Substitutions in a minibinder against a pyruvate/ketoisovalerate oxidoreductase domain

The target was a pyruvate/ketoisovalerate oxidoreductase catalytic domain-containing protein from Bacillales.

Target sequence: MKEIRFHGRGGQGAVMASELLVHALVREGNFGQSIPAYGFERRGAPLQAFVKLDSKPIRERVQVYEPDGIIVLDESLLAQIPVYEGIRDNSFAILNSRKPRGFEGAPAGLKMIATVDANRIALDIFNAPITNTIVLGAFSAATGLVSLESLKEAILGAFPKKIIDKNIQAVARGYEEVVVAEREEVLRKVK

Starting binder sequence: MDVLKYYLSEEQKEFGRDQLENGIPSTVFFHLPKDEEGDEKILRFNLGDPEDQRILRELIEKPR

The predicted pose of the binder on its target:
Amino acid sequence: MKEIRFHGRGGQGAVMASELLVHALVREGNFGQSIPAYGFERRGAPLQAFVKLDSKPIRERVQVYEPDGIIVLDESLLAQIPVYEGIRDNSFAILNSRKPRGFEGAPAGLKMIATVDANRIALDIFNAPITNTIVLGAFSAATGLVSLESLKEAILGAFPKKIIDKNIQAVARGYEEVVVAEREEVLRKVK
Amino acid sequence: MDVLKYYLSEEQKEFGRDQLENGIPSTVFFHLPKDEEGDEKILRFNLGDPEDQRILRELIEKPR
């Protein structure tokens, strides 16, 4: 079983992004669930959403306190909250950031940081700071946990017709433009 | 409801029962195999919504 924690602000689509991810994961033969943040209190405030996935039916009833990965939708949160708190050993992070991020100040268990300048890409595509599907594309490329095709299918099922094509472009650009850093040895490249 | 024409696998029923019993208001999805017309479907249930809970319970409990 893997557990993923989203960090965003109220109104930025963190819950929708978590549902898109679960939809795509389930399309590929997993069991999955999206859990909205506990303690979500105000729009604009930092909030969390959670994804659990497994190839077998999930029976665990606890919240995501020790995630295998995090996804940060809003760059300003990197300076505001402890986004890495509670991560497991051999974990990963997918970050919206203008510049690639290294491991300075990161827990030793964090083995991969992938960054994408989702704000710039969102302005190119939407002329608005709509970053959630861009960051999901980066997640797909960096982790290989879900295919770009499944994310596109989730978008087709979830968005109004007016914005489907732009969100399909957005997820593809996030997939194409992510930069991956690995802590020590490096290894792997996403295909 | 058109959703009630679909059938869940035994593993999907097991997962659905557990999610209904744990009381956590999660959102869950079920990928169904292609039907006779070739249509592939993914069902979405928001378990914070009592109507979605009721429909999922009916899908789990209906005869084969």

All structures and binding outcomes described here came from computation rather than experiment.

1. The mutant F15V+H31E was predicted to bind far worse than the starting design, and could not be placed reliably on the target. Phe15, in the binder's first helix, had rested against target Phe31, Pro57 and Ile58. His31, on its first strand, had contacted target Val26 and Arg27 and hydrogen-bonded to the Arg27 backbone. Valine offers less nonpolar surface and glutamate adds a charge, so either could have been responsible.

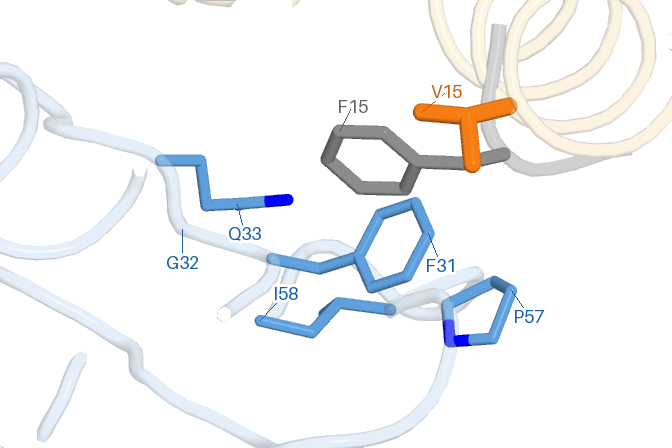
F15V beside target Phe31, Pro57 and Ile58, with the old side chain in gray, the new one in orange and target residues in blue. Only one of the repeated predictions is pictured each time, with dashes for its possible hydrogen bonds; the text follows the consensus of the predictions, so the two can differ.

2. For Q19Y+I24L, the predicted effect was strongly negative. The binder's helical Gln19 had hydrogen-bonded to target Gln33, which tyrosine only grazed. In the following loop, Leu24 lost the contact that isoleucine had made with target Arg61, as did the binder's Asn22. A new contact between binder Ser26 and target Ile35 apparently did not compensate.

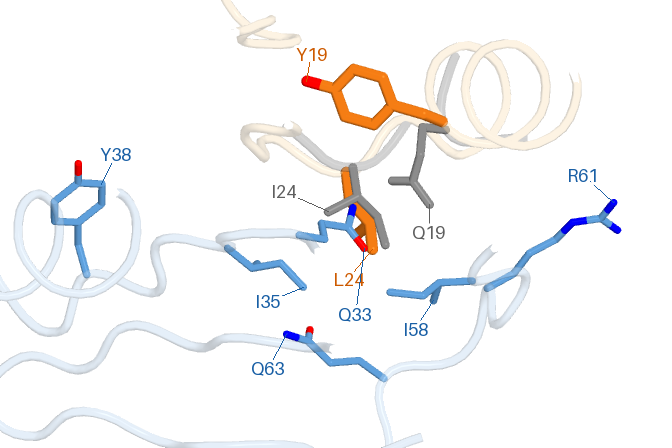
Q19Y+I24L with target Gln33, Ile35 and Arg61.

3. Q12M+F15T was predicted to bind much worse, and its position on the target was uncertain. Both replaced helix residues had touched target Phe31. Threonine is small and polar and would cover little of the hydrophobic patch beneath the binder's Phe15, although the methionine may also have contributed.

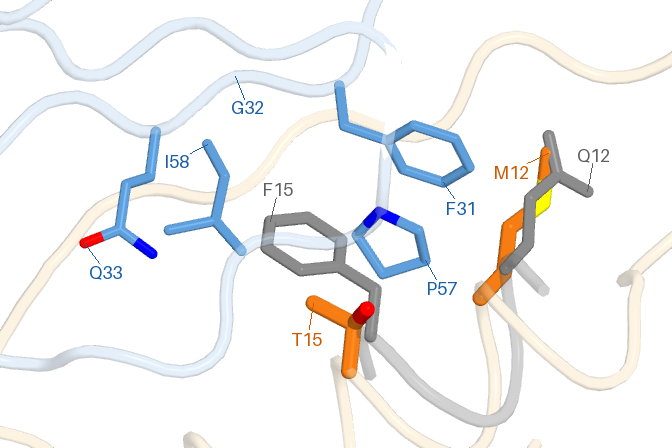
Q12M+F15T near target Phe31, Pro57 and Ile58.

4. With I24M+S26Q+E40R, predicted binding was far worse and no dependable complex emerged. All were loop substitutions. Binder Ile24 had contacted target Arg61, whereas Ser26 only skirted target Gln33, Ser34 and Ile35, and Glu40 only skirted Arg27. Longer side chains at 24 and 26 may have crowded the interface, but their effects were not separated.

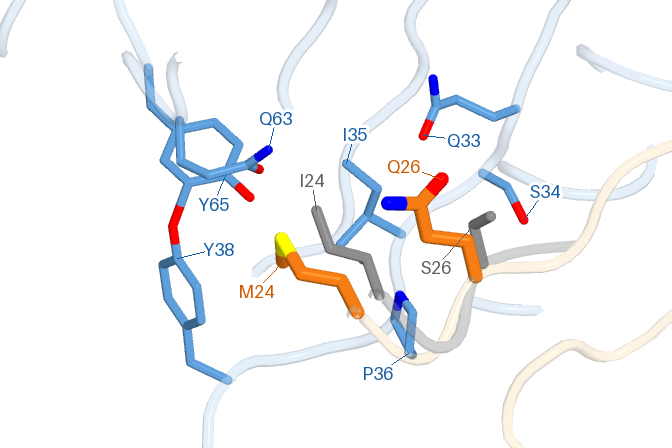
I24M+S26Q near target Gln33, Ser34, Ile35 and Pro36.

5. E11M+F15R+E40H had a large negative predicted effect, leaving the binding mode unresolved. The binder's helical Glu11 had shared target Phe31 and Pro57 with Phe15, while Glu40 was peripheral. Arginine at 15 would bring a charge onto this nonpolar patch, a plausible cause of the loss.

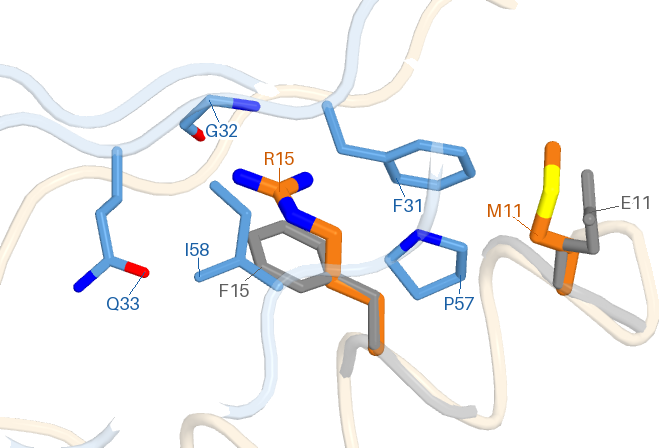
E11M+F15R laid onto the parent's pose, with target Phe31, Pro57 and Ile58.

6. The mutant F15K+V28A was predicted to bind far worse, with no trustworthy placement. Alanine shortened a binder strand residue that had leaned on target Gln33, and lysine replaced the ring over target Phe31, Pro57 and Ile58. Small, polar and charged replacements for Phe15 had now all fared badly. This suggested a need for a large hydrophobic group, though each had come with other substitutions.

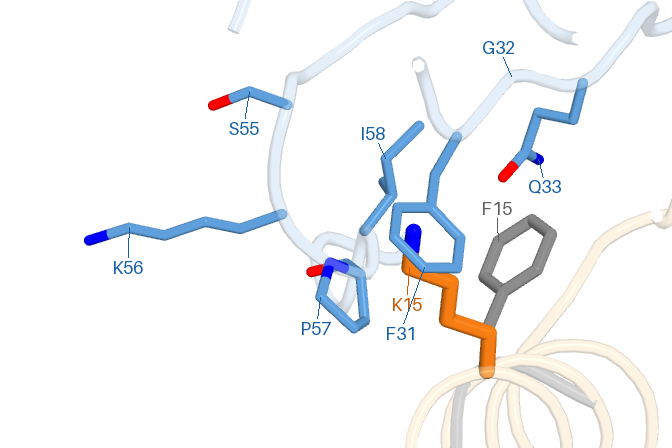
F15K superimposed on the parent's pose, near target Phe31, Pro57 and Ile58.

7. For Q19Y+F29K, the predicted effect was severely negative, and the model did not settle on a complex. Phe29, on the binder's first strand, had lain across Glu19, Val22, His23 and Val26 of a target helix, where a flexible, charged lysine would be a poor stand-in. Tyrosine also removed the glutamine that had bonded to target Gln33, so the cause remained ambiguous.

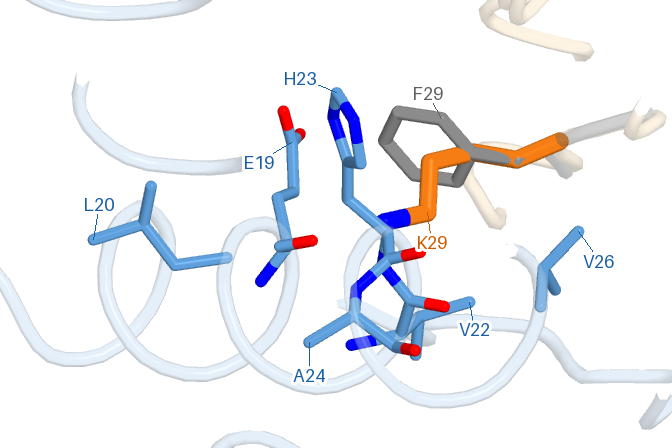
F29K laid onto the parent's pose, with target Glu19, Val22, His23 and Val26.

8. K5E+I24K+K34T was predicted to bind much worse. Binder loop positions 5 and 34 made no lasting contact before or after. Lys24, replacing the isoleucine against target Arg61, came close to target Lys52, where like charges would be expected to repel. The binder's Gln12 also lost target Phe31, and its Phe15 lost Pro57. Repulsion could not account for the uncharged Leu24 and Met24 mutants, so isoleucine's shape may have mattered too.

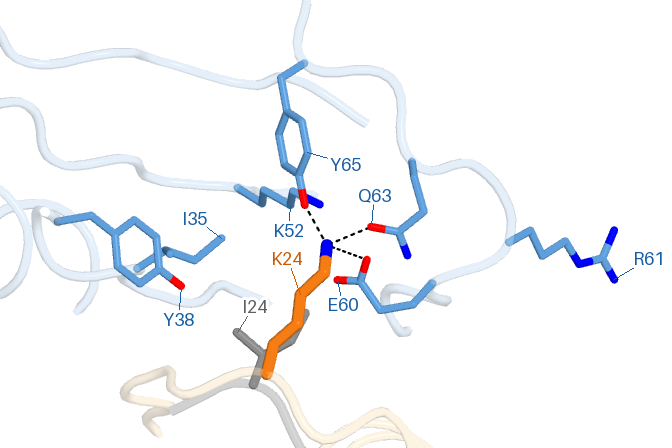
I24K among target Ile35, Lys52 and Arg61.

9. H31L+I42M was predicted to bind better and became the parent sequence. Binder Leu31 stayed against target Arg27 but gave up histidine's backbone hydrogen bond and its contact with Val26. On the second strand, Met42 reached target Val26 while keeping isoleucine's contacts with His23 and Arg27. Binder Ile24 gained target Ile35, and Gln12 lost target Phe31. The pair probably made a better nonpolar cover for the target helix, though neither substitution was tested alone.

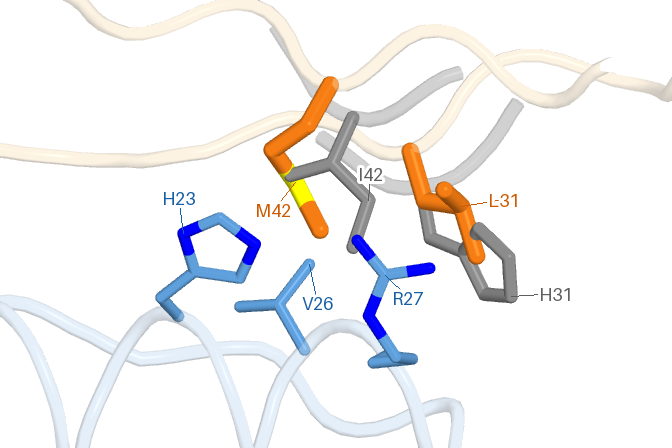
H31L+I42M with target His23, Val26 and Arg27.

10. F30N+L31Y had an essentially neutral predicted effect and was not retained. On the binder's first strand, Asn30 contacted target Val26 more fully than phenylalanine had, while Tyr31 left Arg27 and only brushed Val26. Binder Thr27 lost its contacts with target Glu19 and its backbone hydrogen bond to Ser34. Gains elsewhere may have balanced this, as binder Gln12, Ser26 and Thr27 met target Phe31, Pro36 and Gln33, respectively.

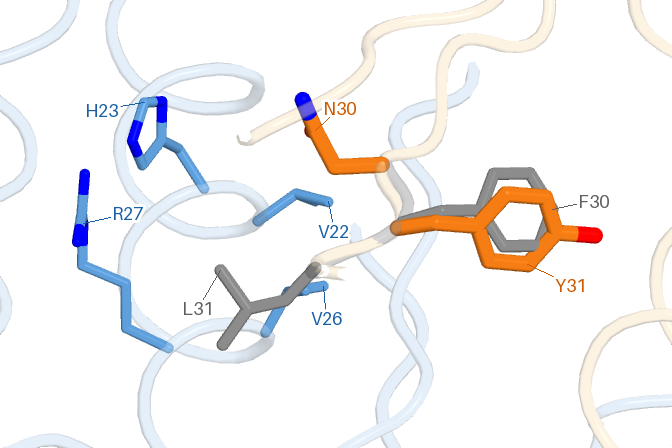
F30N+L31Y beside target Val26 and Arg27.

11. The mutant E14D+D18V was predicted to bind far worse, and its placement was unreliable. In the binder helix, Glu14 had touched target Pro57 and formed a salt bridge with Arg59, while Asp18 had touched Arg59 and paired with Arg61. The shorter aspartate may have lacked reach, and valine offered no polar group to this basic target loop.

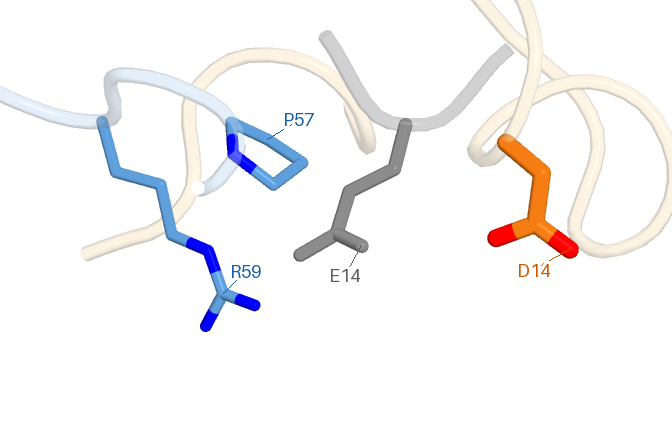
E14D superimposed on the parent's pose, with target Pro57 and Arg59.

12. T27S+F29H+F30W produced a strongly negative predicted effect, with no credible complex. Binder Thr27 had hydrogen-bonded to target Glu19 and to the Ser34 backbone, whereas Phe30 had hardly reached target Val26. Histidine at 29 kept a ring but was smaller and more polar than the phenylalanine covering the target helix. Like the lysine mutant, this suggested a hydrophobic requirement without isolating it.

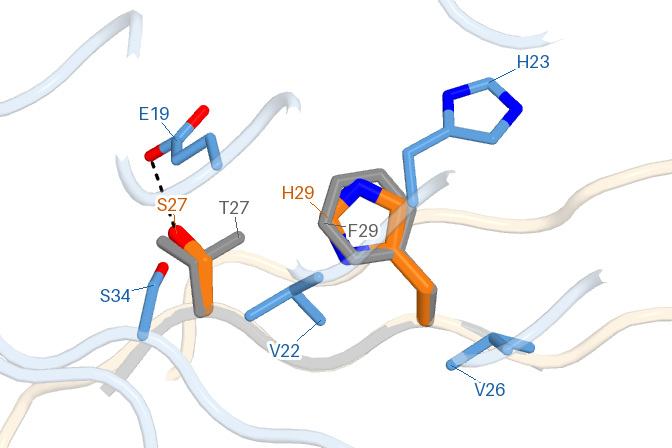
T27S+F29H near target Glu19, Val22, His23, Val26 and Ser34.

13. For Q19M+N22E, the predicted effect was positive, and both helix substitutions entered the parent sequence. Binder Met19 exchanged glutamine's hydrogen bond to target Gln33 for a packing contact, perhaps fitting where the more rigid tyrosine had not. Asn22 had by then no steady partner, but Glu22 hydrogen-bonded to target Gln33 and formed a salt bridge with Lys52. Binder Ser26 also gained a hydrogen bond to Gln33 and a contact with Ile35. The target's glutamine thus acquired new polar partners, which may explain the gain.

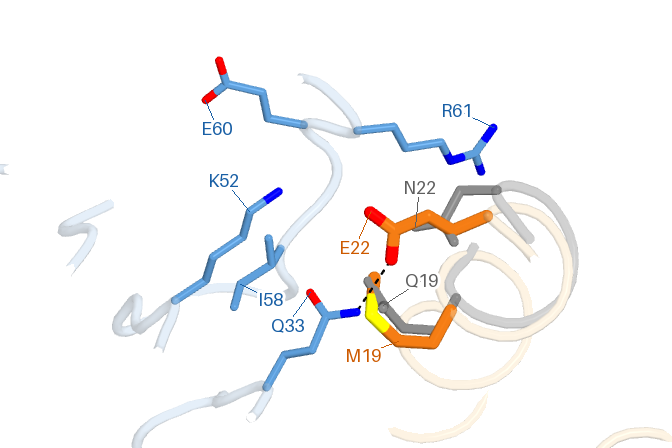
Q19M+N22E with target Gln33, Lys52 and Ile58.

14. P25L+R44F was predicted to bind far worse and had no well-defined position on the target. Phenylalanine removed the salt bridge between Arg44, on the binder's second strand, and target Glu19. Binder Pro25 had scarcely touched target Pro36, but its rigid ring may have shaped its own loop. Either loss could have mattered.

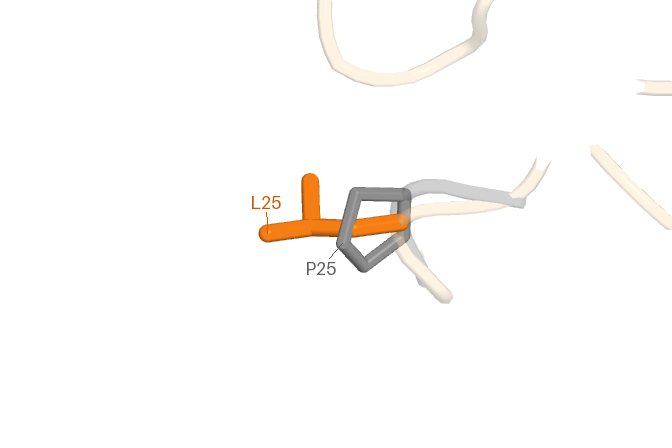
P25L, with no target residue near enough to be drawn.

15. With E11D+M42L, the binder was predicted to bind worse. Its Asp11 kept target Pro57 but lost Phe31, and its Leu42 kept target His23 but lost Val26 and Arg27. Binder Phe29 also parted from target Glu19, and Glu40 lost a salt bridge it had formed with Arg27. Both new side chains were shorter, suggesting that reach mattered, in keeping with methionine's wider contacts than isoleucine at 42.

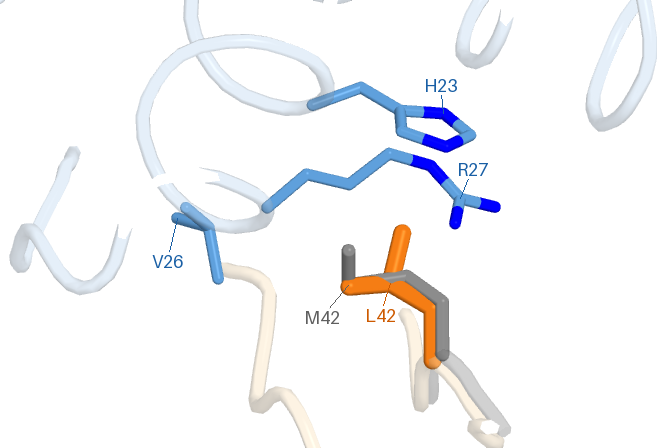
M42L beside target His23, Val26 and Arg27.

16. D18N+E21H+E40R had a positive predicted effect and became the parent sequence. In the binder helix, Asn18 traded a salt bridge with target Arg61 for a hydrogen bond to the Ile58 backbone and a contact with Arg59. Its amide can donate such a bond, unlike aspartate or valine. His21 lost glutamate's bridge to Arg61, Arg40 lost the one to Arg27, and binder Glu14 lost its bridge to Arg59, while Met19 gained target Ile58. A closer fit to the target loop may have outweighed these charge pairs, although no single substitution could be credited.

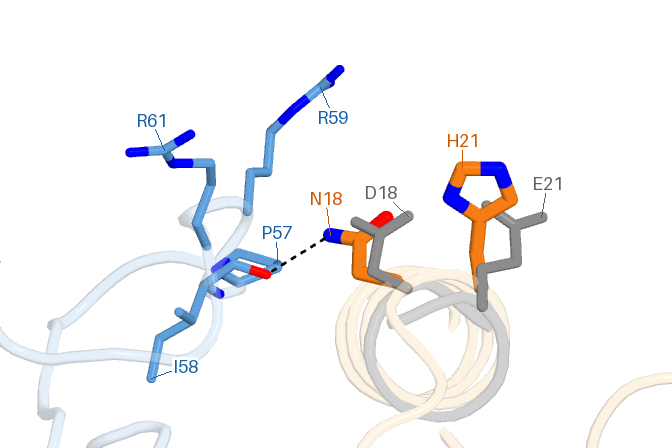
D18N+E21H with target Ile58, Arg59 and Arg61.

17. The mutant E14Y+E22V+L31T was predicted to bind much worse, without a reliable binding mode. Binder Glu14 had contacted target Pro57, Glu22 had hydrogen-bonded to Gln33, and Leu31 had rested on Arg27. Valine's side chain cannot make that bond, threonine reaches less far than leucine, and tyrosine adds bulk, so several causes were possible.

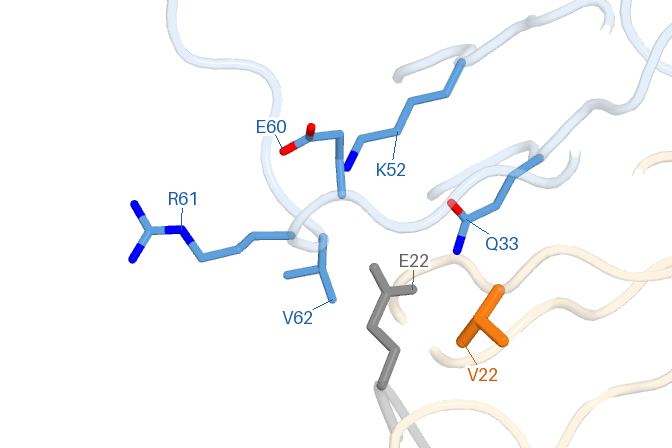
E22V laid onto the parent's pose, near target Gln33, Lys52 and Arg61.

18. For G16A+N46L, the predicted effect was large and negative. Neither position 16, in the binder helix, nor 46, on its second strand, held a steady target contact before or after. The contacts therefore did not explain the result.

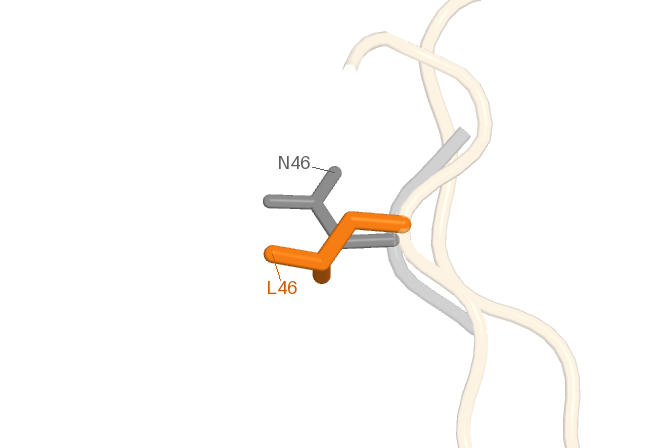
N46L, with no target residue close enough to appear.

The best design overall was mutant 16, which carried D18N+Q19M+E21H+N22E+H31L+E40R+I42M. It was predicted to bind far better than the starting design, with a confidently modelled interface.

Final binder sequence: MDVLKYYLSEEQKEFGRNMLHEGIPSTVFFLLPKDEEGDRKMLRFNLGDPEDQRILRELIEKPR

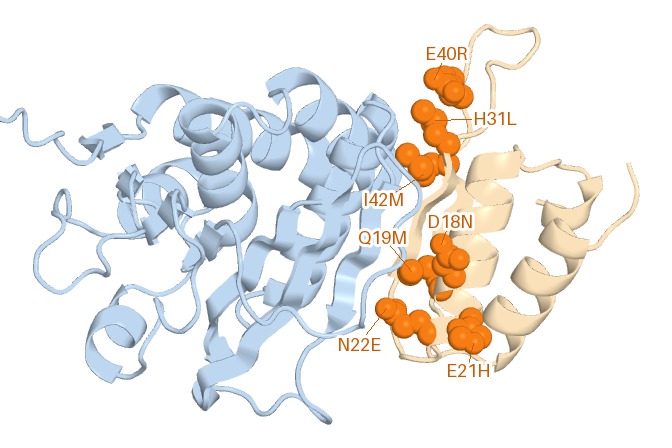
The final complex, with the target in pale blue, the binder in pale orange and side chains that differ from the start as orange spheres.

For this target, the predictions favored nonpolar cover at two sites. One was target Phe31, Pro57 and Ile58, met by the binder's aromatic Phe15 with the long Glu11 and Glu14 alongside. The other was the target helix bearing Val22, His23, Val26 and Arg27, covered by binder Phe29, Leu31 and the far-reaching Met42. Between them, target Gln33 was engaged by a flexible Met19, by Val28 and by hydrogen bonds from Glu22 and Ser26, while binder Ile24 lay against target Ile35. The favored polar contacts also included an amide at binder position 18 for the target Ile58 backbone, and binder Thr27 and Arg44 for target Glu19. Salt bridges to the target's arginines appeared dispensable.

Because substitutions were always combined, the cautions were inferences. The predictions disfavored small, polar or charged replacements at binder positions 15 and 29, shorter side chains at 11 and 42, tyrosine at 19, valine at 18 or 22, loss of Arg44, and replacement of Ile24, including by a positive charge near target Lys52.